The starting design was a 63-residue minibinder directed at 5-formyltetrahydrofolate cyclo-ligase from Massilia, and it had no reliably predicted position on that target.

Target sequence: MRRHLKAERASLDGAGKRERDRRIGDQVLAWWRRTRPPLLAVYWPLSGEPDLSETYARLAQEGAALALPVVLKRHAALAFAAWTPGEAMEVDTMGIAVPAGLRTVARPPALLVPCLGFNEQGYRLGYGGGFYDRTLAAPPHPFTLGIAYACQQAQFAADEHDVPLDTVITEHTELV

Starting binder sequence: MPEFLRRLVEEYDERDLRRAFFMRYRNRNGEVRYTLWFPEGNRSYRIDESEYRAYLRYLRERR

The predicted pose of the binder on its target:
């Protein structure tokens, strides 16, 4: 399943991807304008993930406080570092971009969660590390917005300990 | 009134019901679905189109 979902995502052409990313970003921005969480966790896009960099810049310009996930320990929940779009970045030992001046913060009350797949019940399929599952398990439960393309919707059974996302935003999602 | 809406009316007052908002999406089969969000209490519910329309009708009729 993961291999198929990666292939589906990789098949998006560049112009189509930019437009889908823009649509996803617009809905994230609309949601943020309505909710105004004091801190929002975003993600640094891996190859093929929705690239919301323009949206992050708009969020920061409009006064959003942002954070990026950081892996400090294997098999544990993610930590989070305060992040301003445009600041110096470095690559950690797992190949993940993190702010160079690492300033850890508490888990934000709202998270964008990148998904390799998702099902109709709002459960996500991740890359296999379990980091988001561990992160989302601890109360109080944050607001969670899964980020994916529509083609990444799939049928699969969730694990008994998985936490569903509150919603998944795709290029076909609209705040109403 | 759908069973889902009856339970919400018992749990939430009208102010909370009016402050809630929706994210509309399409599932794999092309069917329209909604996530209904209650920011207070950090609660969300997945509903279908008929439930969404019943929710809106309920609020509209109560001024």
């Amino acid at each position: 399943m993961r291999r198929h979902l990666k292939a589906e995502r990789a098949s998006l052409d560049g112009a189509g991807k930019r437009e889908r990313d823009r649509r996803i970003g617009d809905q994230v921005l609309a949601w943020w304008r309505r909710t105004r969480p004091p801190l929002l966790a975003v993600y640094w896009p891996l190859s093929g993930e929705p690239d919301l960099s323009e949206t992050y810049a708009r969020l920061a310009q409009e006064g959003a406080a942002l954070a990026l996930p950081v892996v400090l320990k294997r098999h544990a929940a993610l930590a989070f570092a305060a992040w301003t779009p445009g600041e110096a970045m470095e690559v950690d030992t797992m190949g993940i971009a993190v702010p160079a001046g690492l300033r850890t913060v508490a888990r934000p009350p709202a998270l964008l969660v990148p998904c390799l797949g998702f099902n109709e019940q709002g459960y996500r399929l991740g890359y296999g590390g379990g980091f988001y599952d561990r992160t989302l398990a601890a109360p109080p439960h944050p607001f969670t917005l899964g980020i994916a393309y529509a083609c990444q919707q799939a049928q699969f059974a969730a694990d008994e300990h998985d936490v569903p996302l509150d919603t998944v935003i795709t290029e076909h999602t609209e705040l109403v | 009134m759908p069973e889902f809406l009856r339970r919400l009316v018992e749990e939430y007052d009208e102010r909370d019901l009016r402050r809630a908002f929706f994210m509309r999406y399409r599932n794999r089969n092309g069917e329209v679905r909604y996530t209904l969000w209650f920011p207070e209490g950090n609660r969300s519910y997945r509903i279908d189109e008929s439930e969404y329309r019943a929710y809106l009708r309920y609020l509209r009729e109560r001024r």

All structures and effects were computed rather than measured, with each outcome obtained by comparing predicted interfaces. Every mutant was built from the best design so far, called the current lead, and judged against it.

The M23F mutant was expected to be a much stronger binder than the starting design. With methionine at this position in the binder's first strand, no dependable complex had emerged. Phenylalanine settled against the target's Trp31, Phe143, Leu145, Thr167, Thr173 and Leu175. A broad, rigid ring probably filled this largely hydrophobic patch better than a flexible chain could. The mutant became the current lead.

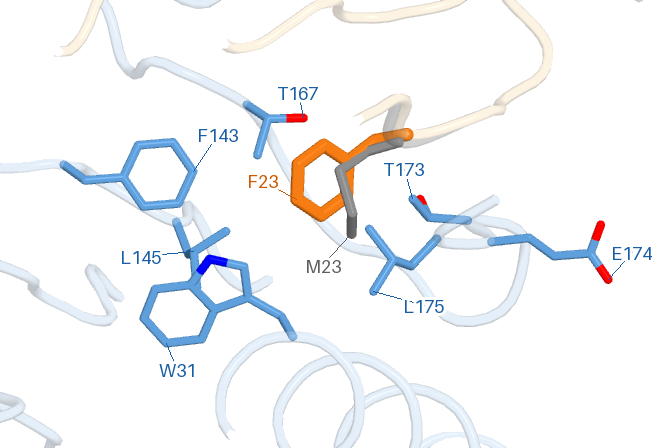
M23F near the target's Trp31, Phe143 and Leu175, with the old side chain gray, the new one orange and target residues blue. These views use one predicted model apiece and draw its polar contacts as dashes; the discussion ignores those that don't recur across predictions.

With F23L, the prediction was for a weaker binder. Leucine still reached the target's Thr167, Thr173 and Leu175, but not Trp31, Phe143 or Leu145. The binder's Phe21 picked up contact with Trp31, while its Trp37 lost the target's Thr35. Leucine is hydrophobic but smaller than phenylalanine and may have left the patch underfilled, so Phe23 stayed.

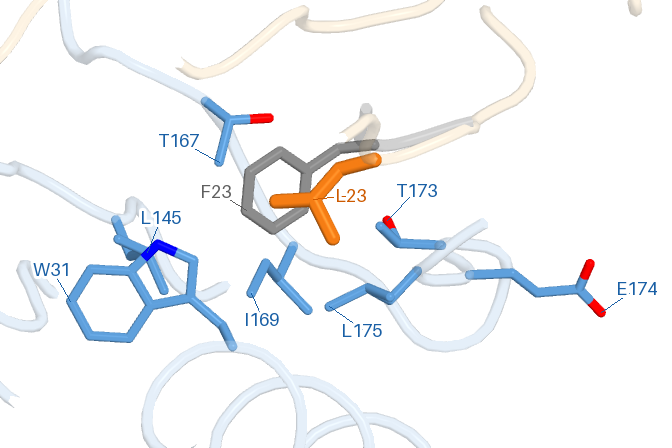
F23L beside the target's Trp31, Thr167, Thr173 and Leu175.

The double mutant F21Y+R28K was expected to bind far more weakly and was dropped. In the current lead, Phe21 of the first strand lay against the target's Arg34, Thr35 and Leu175, and the loop residue Arg28 against the target's Gln153 and Gln155. The mutant could not be placed with confidence. An added hydroxyl might have been awkward near Leu175, but the effects of the two swaps could not be separated.

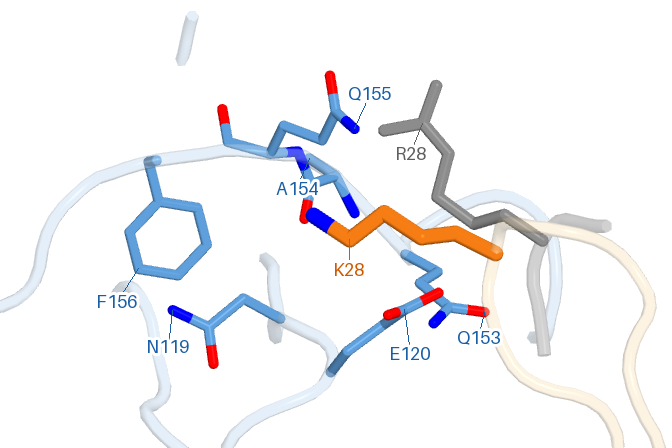
R28K near the target's Gln153 and Gln155, with the mutant laid onto the earlier design's pose.

T35Q gave what was expected to be a weaker binder. The binder's Thr35, in the second strand, had both touched and hydrogen-bonded to the target's Thr167. Glutamine kept the contact but bonded to the backbone of the target's Val168 instead. Meanwhile, the binder's Phe22 lost its packing with Val176, and Phe23 lost Phe143. The longer side chain may have nudged the binder out of position, and threonine was retained.

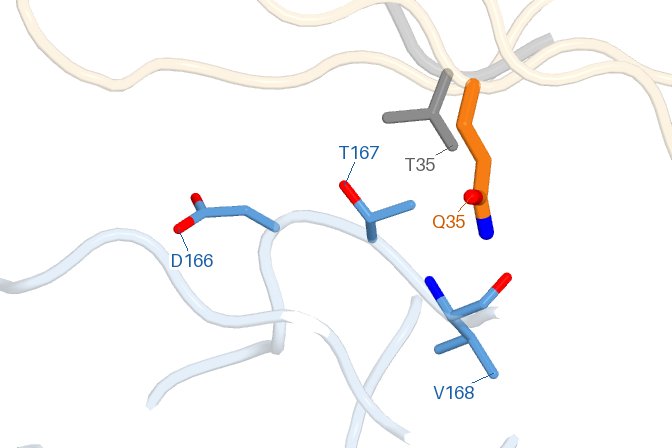
T35Q alongside the target's Asp166, Thr167 and Val168.

A much weaker binder was predicted for R46N, which was also discarded. From the binder's third strand, Arg46 had rested against the target's Gln121 and donated a hydrogen bond to the backbone of Leu165. With asparagine, the complex lost any dependable arrangement. Asparagine can donate hydrogen bonds too, but it was probably too short to reach this loop.

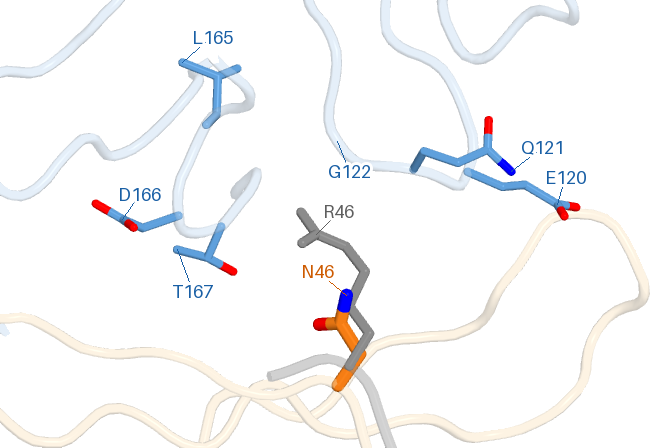
R46N facing the target's Gln121, Leu165 and Asp166.

F22R+R24A was expected to weaken binding and was not kept. The binder's Phe22 and Arg24 had formed backbone hydrogen bonds with the target's Val176 and Glu174, respectively, pairing strand with strand. Both side chains touched Val176, and Arg24 made a salt bridge with Glu174. The mutant's position was uncertain. Together, the swaps removed an aromatic ring and a charge pair that probably steadied the strands, though their individual shares were unknown.

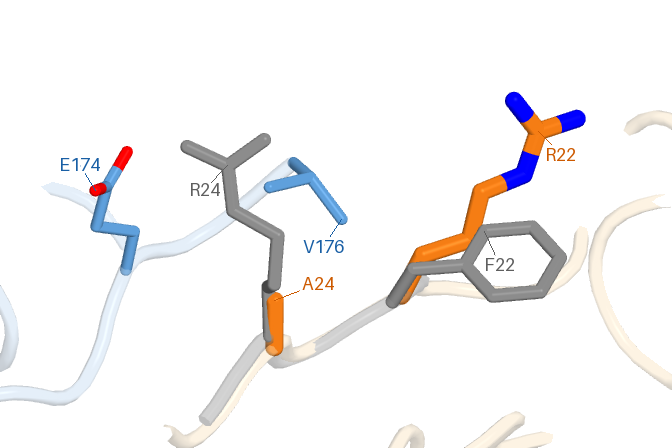
F22R+R24A opposite the target's Glu174 and Val176.

The F23E mutant was expected to be a far weaker binder. Where phenylalanine had nestled among the target's Trp31, Phe143, Leu145 and Leu175, glutamate gave no trustworthy docking. Burying a carboxylate among nonpolar groups strips away its water with little compensation, a likely reason for the loss.

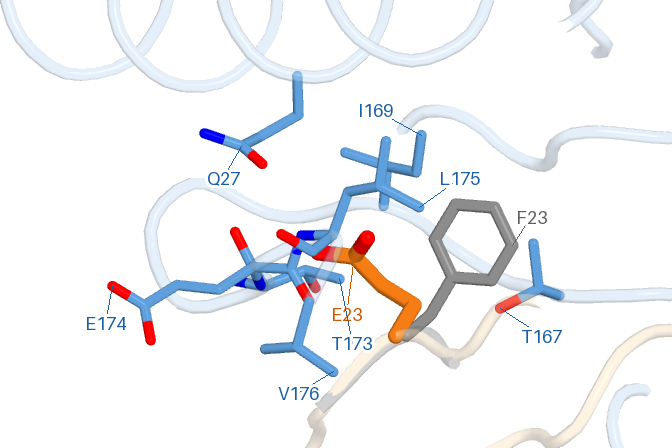
F23E near the target's Thr167, Ile169 and Leu175, with the mutant laid onto the earlier design's pose.

For F23N, the expectation was likewise a much weaker binder. The ring's contacts with the hydrophobic patch again gave way to an unsettled complex. Since asparagine is neutral, charge could not be the whole problem at this position, and a small polar group seemed a poor match as well. The current lead kept Phe23.

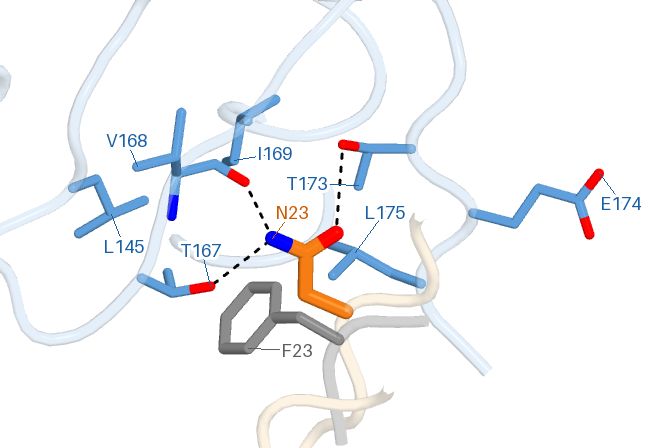
F23N beside the target's Leu145, Ile169, Thr173 and Leu175.

R28K+W37I was expected to be a much stronger binder and took over as the current lead. Lys28 gave up arginine's contact with the target's Gln155, but stayed against Gln153 and hydrogen-bonded to its backbone. In the second strand, Ile37 kept tryptophan's contact with the target's Phe143 while losing the target's Thr35. The binder's Phe21 gained Trp31, and Phe23 exchanged Phe143 for Ile169.

The smaller isoleucine may have let the aromatic rings settle more comfortably, although neither swap could be credited alone. The predicted gain came despite the binder's Glu31 approaching the like-charged Glu120 of the target. It also showed that Lys28 could be tolerated, casting some suspicion on F21Y in the earlier pair.

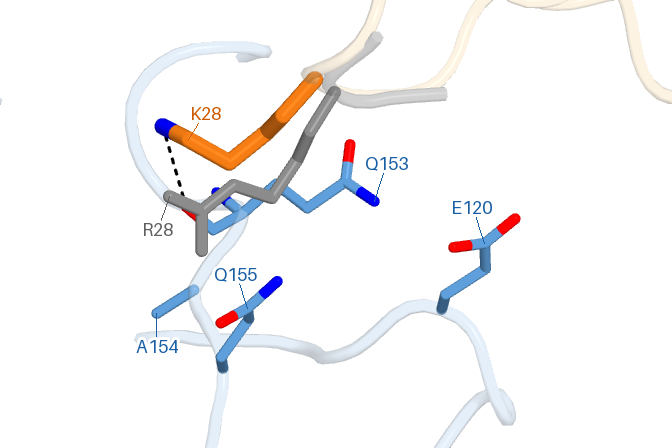
R28K next to the target's Gln153, Ala154 and Gln155.

Reversing a charge with R46E produced a weaker expected binder, and the swap was rejected. In the current lead, Arg46 lay along the target's Gln121 and hydrogen-bonded to the backbones of Leu165 and Asp166. Glutamate only grazed the target's Glu120, and the binder's Asn27 lost its hold on that residue. A carboxylate cannot donate hydrogen bonds to backbone carbonyls, and the acidic surroundings probably suited it poorly.

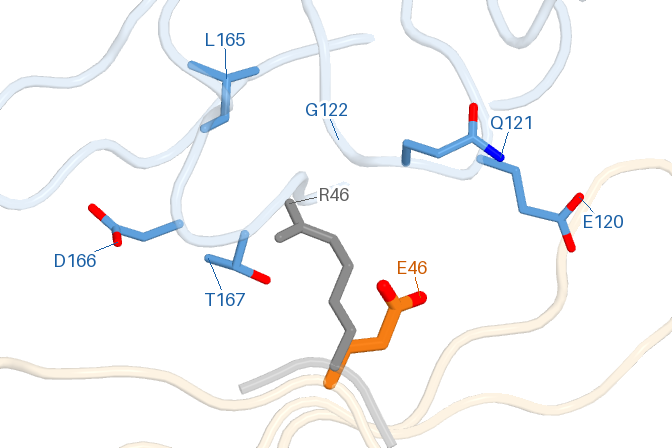
R46E near the target's Glu120, Gln121, Leu165 and Asp166.

N27S was expected to bind about as well as the current lead, which remained in place. The binder's Asn27, in the first strand, had touched and hydrogen-bonded to the target's Glu120, whereas serine merely brushed Glu120 and Gln153. That hydrogen bond apparently added little, perhaps because water could satisfy the same groups.

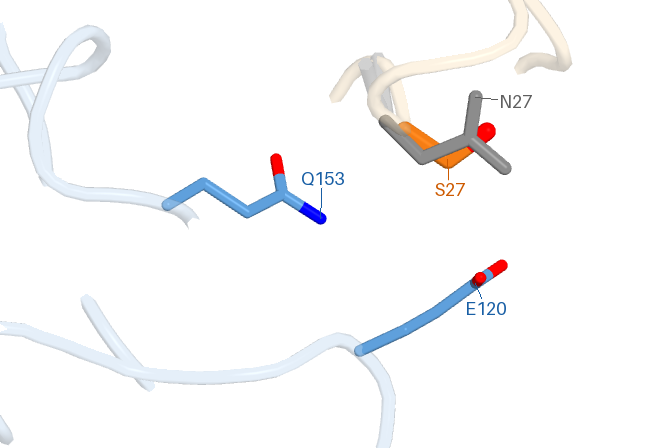
N27S with the target's Glu120 and Gln153.

The R43L+R46I mutant was expected to be a far weaker binder and was set aside. At loop position 43 of the binder, arginine and leucine alike made only glancing contact with the target's Phe143. Ile46 found no consistent partner, forfeiting arginine's contact with the target's Gln121 and its bonds to the backbones of Leu165 and Asp166. The visible loss was at position 46, but this mutant alone could not apportion the effect.

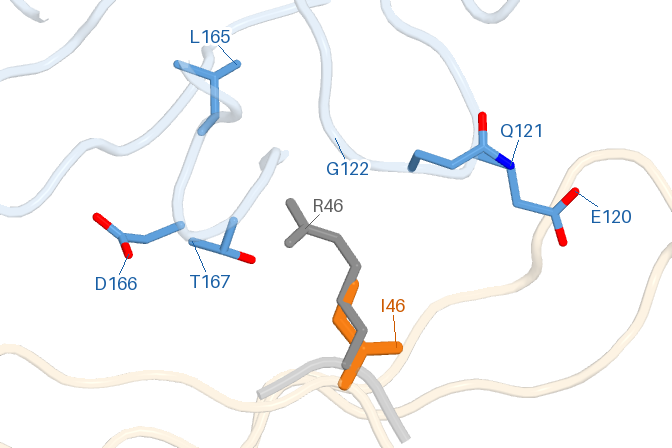
R46I opposite the target's Gln121, Leu165 and Asp166.

Predicted binding was much weaker with R24N+P39L, and neither swap was carried forward. The binder's Arg24 had paired with the target's Glu174 through both backbone and salt bridge, while the loop residue Pro39 leaned on the target's Thr35. No convincing complex remained. Asparagine lacks the charge for a salt bridge, and replacing proline can loosen a loop, so either or both could have contributed.

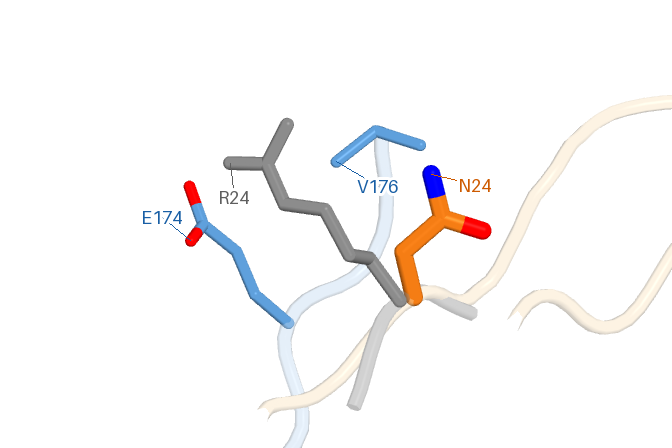
R24N by the target's Glu174 and Val176, with the mutant laid onto the earlier design's pose.

Adding a hydroxyl through F23Y was expected to make a weaker binder. Tyrosine kept the ring's contacts with the target's Trp31, Ile169, Thr173 and Leu175 and lost Thr167. It also reached Gln27 and Glu174 and hydrogen-bonded to the backbones of Gln27 and Trp31. These additions did not explain the decline. Possibly the hydroxyl displaced the ring or cost more to bury than its bonds repaid. Phenylalanine was retained.

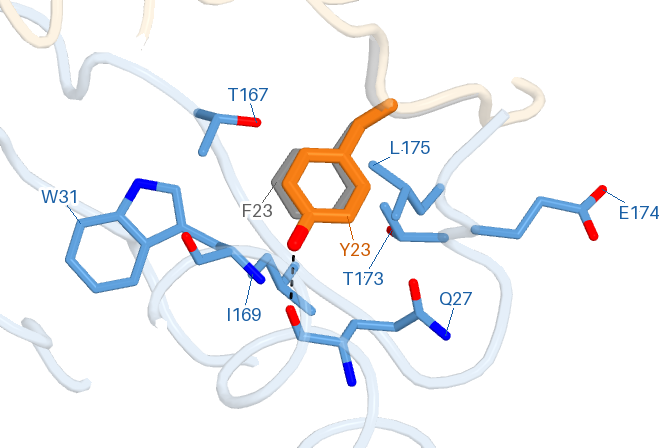
F23Y among the target's Gln27, Trp31, Ile169 and Leu175.

On its own, R46I was expected to be a weaker binder than the current lead, so arginine stayed. Isoleucine just skimmed the target's Glu120, replacing none of arginine's interactions with Gln121, Leu165 and Asp166. Like asparagine and glutamate, it could not serve as a long hydrogen-bond donor. The decline was smaller than with R43L+R46I, suggesting that R43L had added to that loss for reasons its contacts did not reveal.

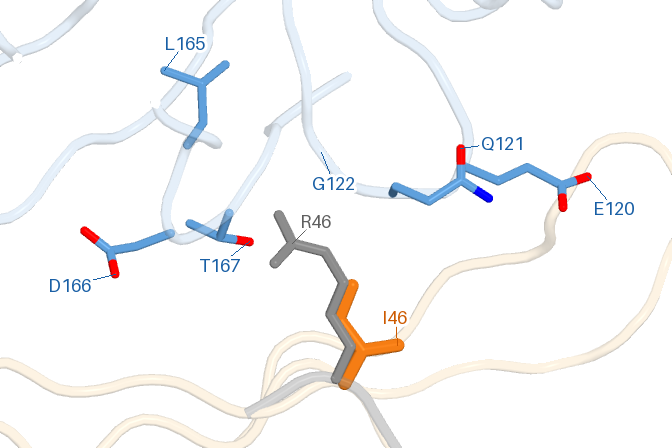
R46I near the target's Glu120, Gln121 and Leu165.

The N42H swap left expected binding essentially unchanged and was not adopted. Asparagine and histidine both rested against the target's Phe143 from this binder loop. Either polar side chain apparently served for so modest a contact.

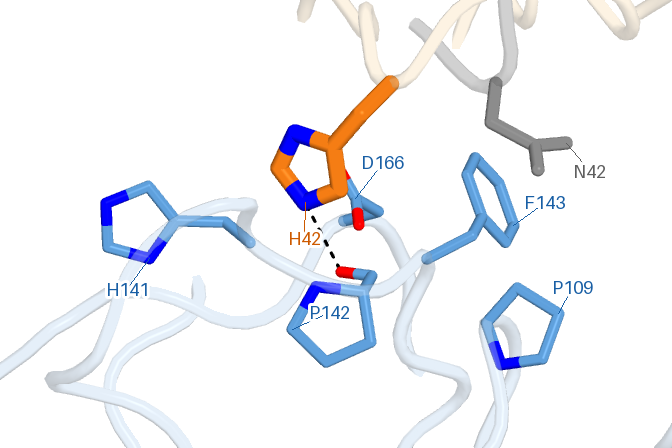
N42H beside the target's His141, Pro142 and Phe143.

With S44G, the mutant was expected to be a stronger binder, and it became the current lead. The binder's loop residue Ser44 had touched the target's Phe143 and Asp166, hydrogen-bonding to both the side chain and backbone of Asp166. Glycine bonded to Asp166 through its own backbone instead. The binder's Phe23 gained the target's Gln27 and Ile37 gained Thr167, while Pro39 and Asn42 lost their packing contacts. Glycine permits backbone angles that other residues resist, which may have let the loop relax and the strands sit better.

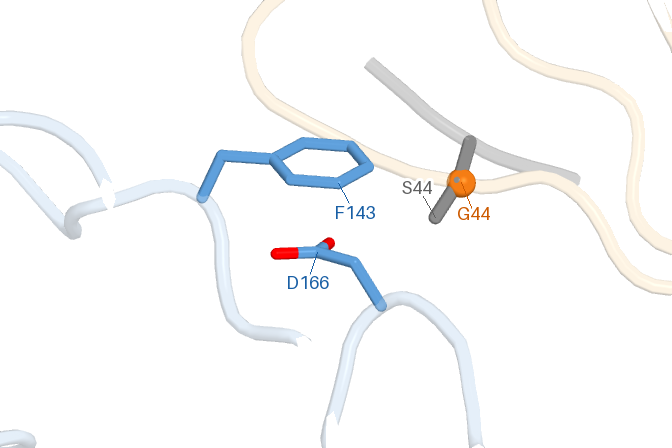
S44G next to the target's Phe143 and Asp166.

The best design overall carried M23F+R28K+W37I+S44G. It had a confidently predicted interface and was expected to be a much stronger binder than the starting design.

Final binder sequence: MPEFLRRLVEEYDERDLRRAFFFRYRNKNGEVRYTLIFPEGNRGYRIDESEYRAYLRYLRERR

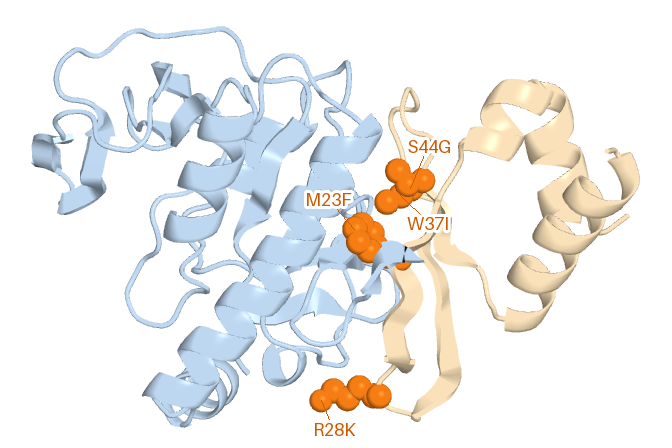
The whole final complex, with the target pale blue, the binder pale orange and side chains that differ from the start as orange spheres.

The predictions favored, above all, a large nonpolar ring at binder position 23, set against the target's Trp31, Ile169, Thr173 and Leu175. Phenylalanine outperformed the flexible, smaller, polar, acidic and hydroxyl-bearing alternatives tried. Beside it, Phe21 covered the target's Trp31, Arg34, Thr35 and Leu175. The binder's Phe22 and Arg24 paired with the target strand at Val176 and Glu174, supplying hydrophobic contact and a salt bridge. Positions 21, 22 and 24 were changed only in double mutants, so their individual needs were less certain.

Near the target's Gln121 and Leu165, the predictions favored a long, positively charged hydrogen-bond donor, Arg46, over asparagine, glutamate or isoleucine. They also preferred the binder's compact Thr35 against the target's Thr167, Gly44 beside Asp166, and the combination of Lys28 at Gln153 with Ile37 at Phe143. The binder's Arg33 formed a salt bridge with Glu120 and its Tyr34 touched Val176, though neither was varied, while positions 27 and 42 tolerated the polar swaps tried. The changes to avoid, according to the predictions, were shrinking or adding polarity to the ring at position 23, lengthening Thr35 to glutamine, disturbing the side chains along the paired strand, and giving up Arg46.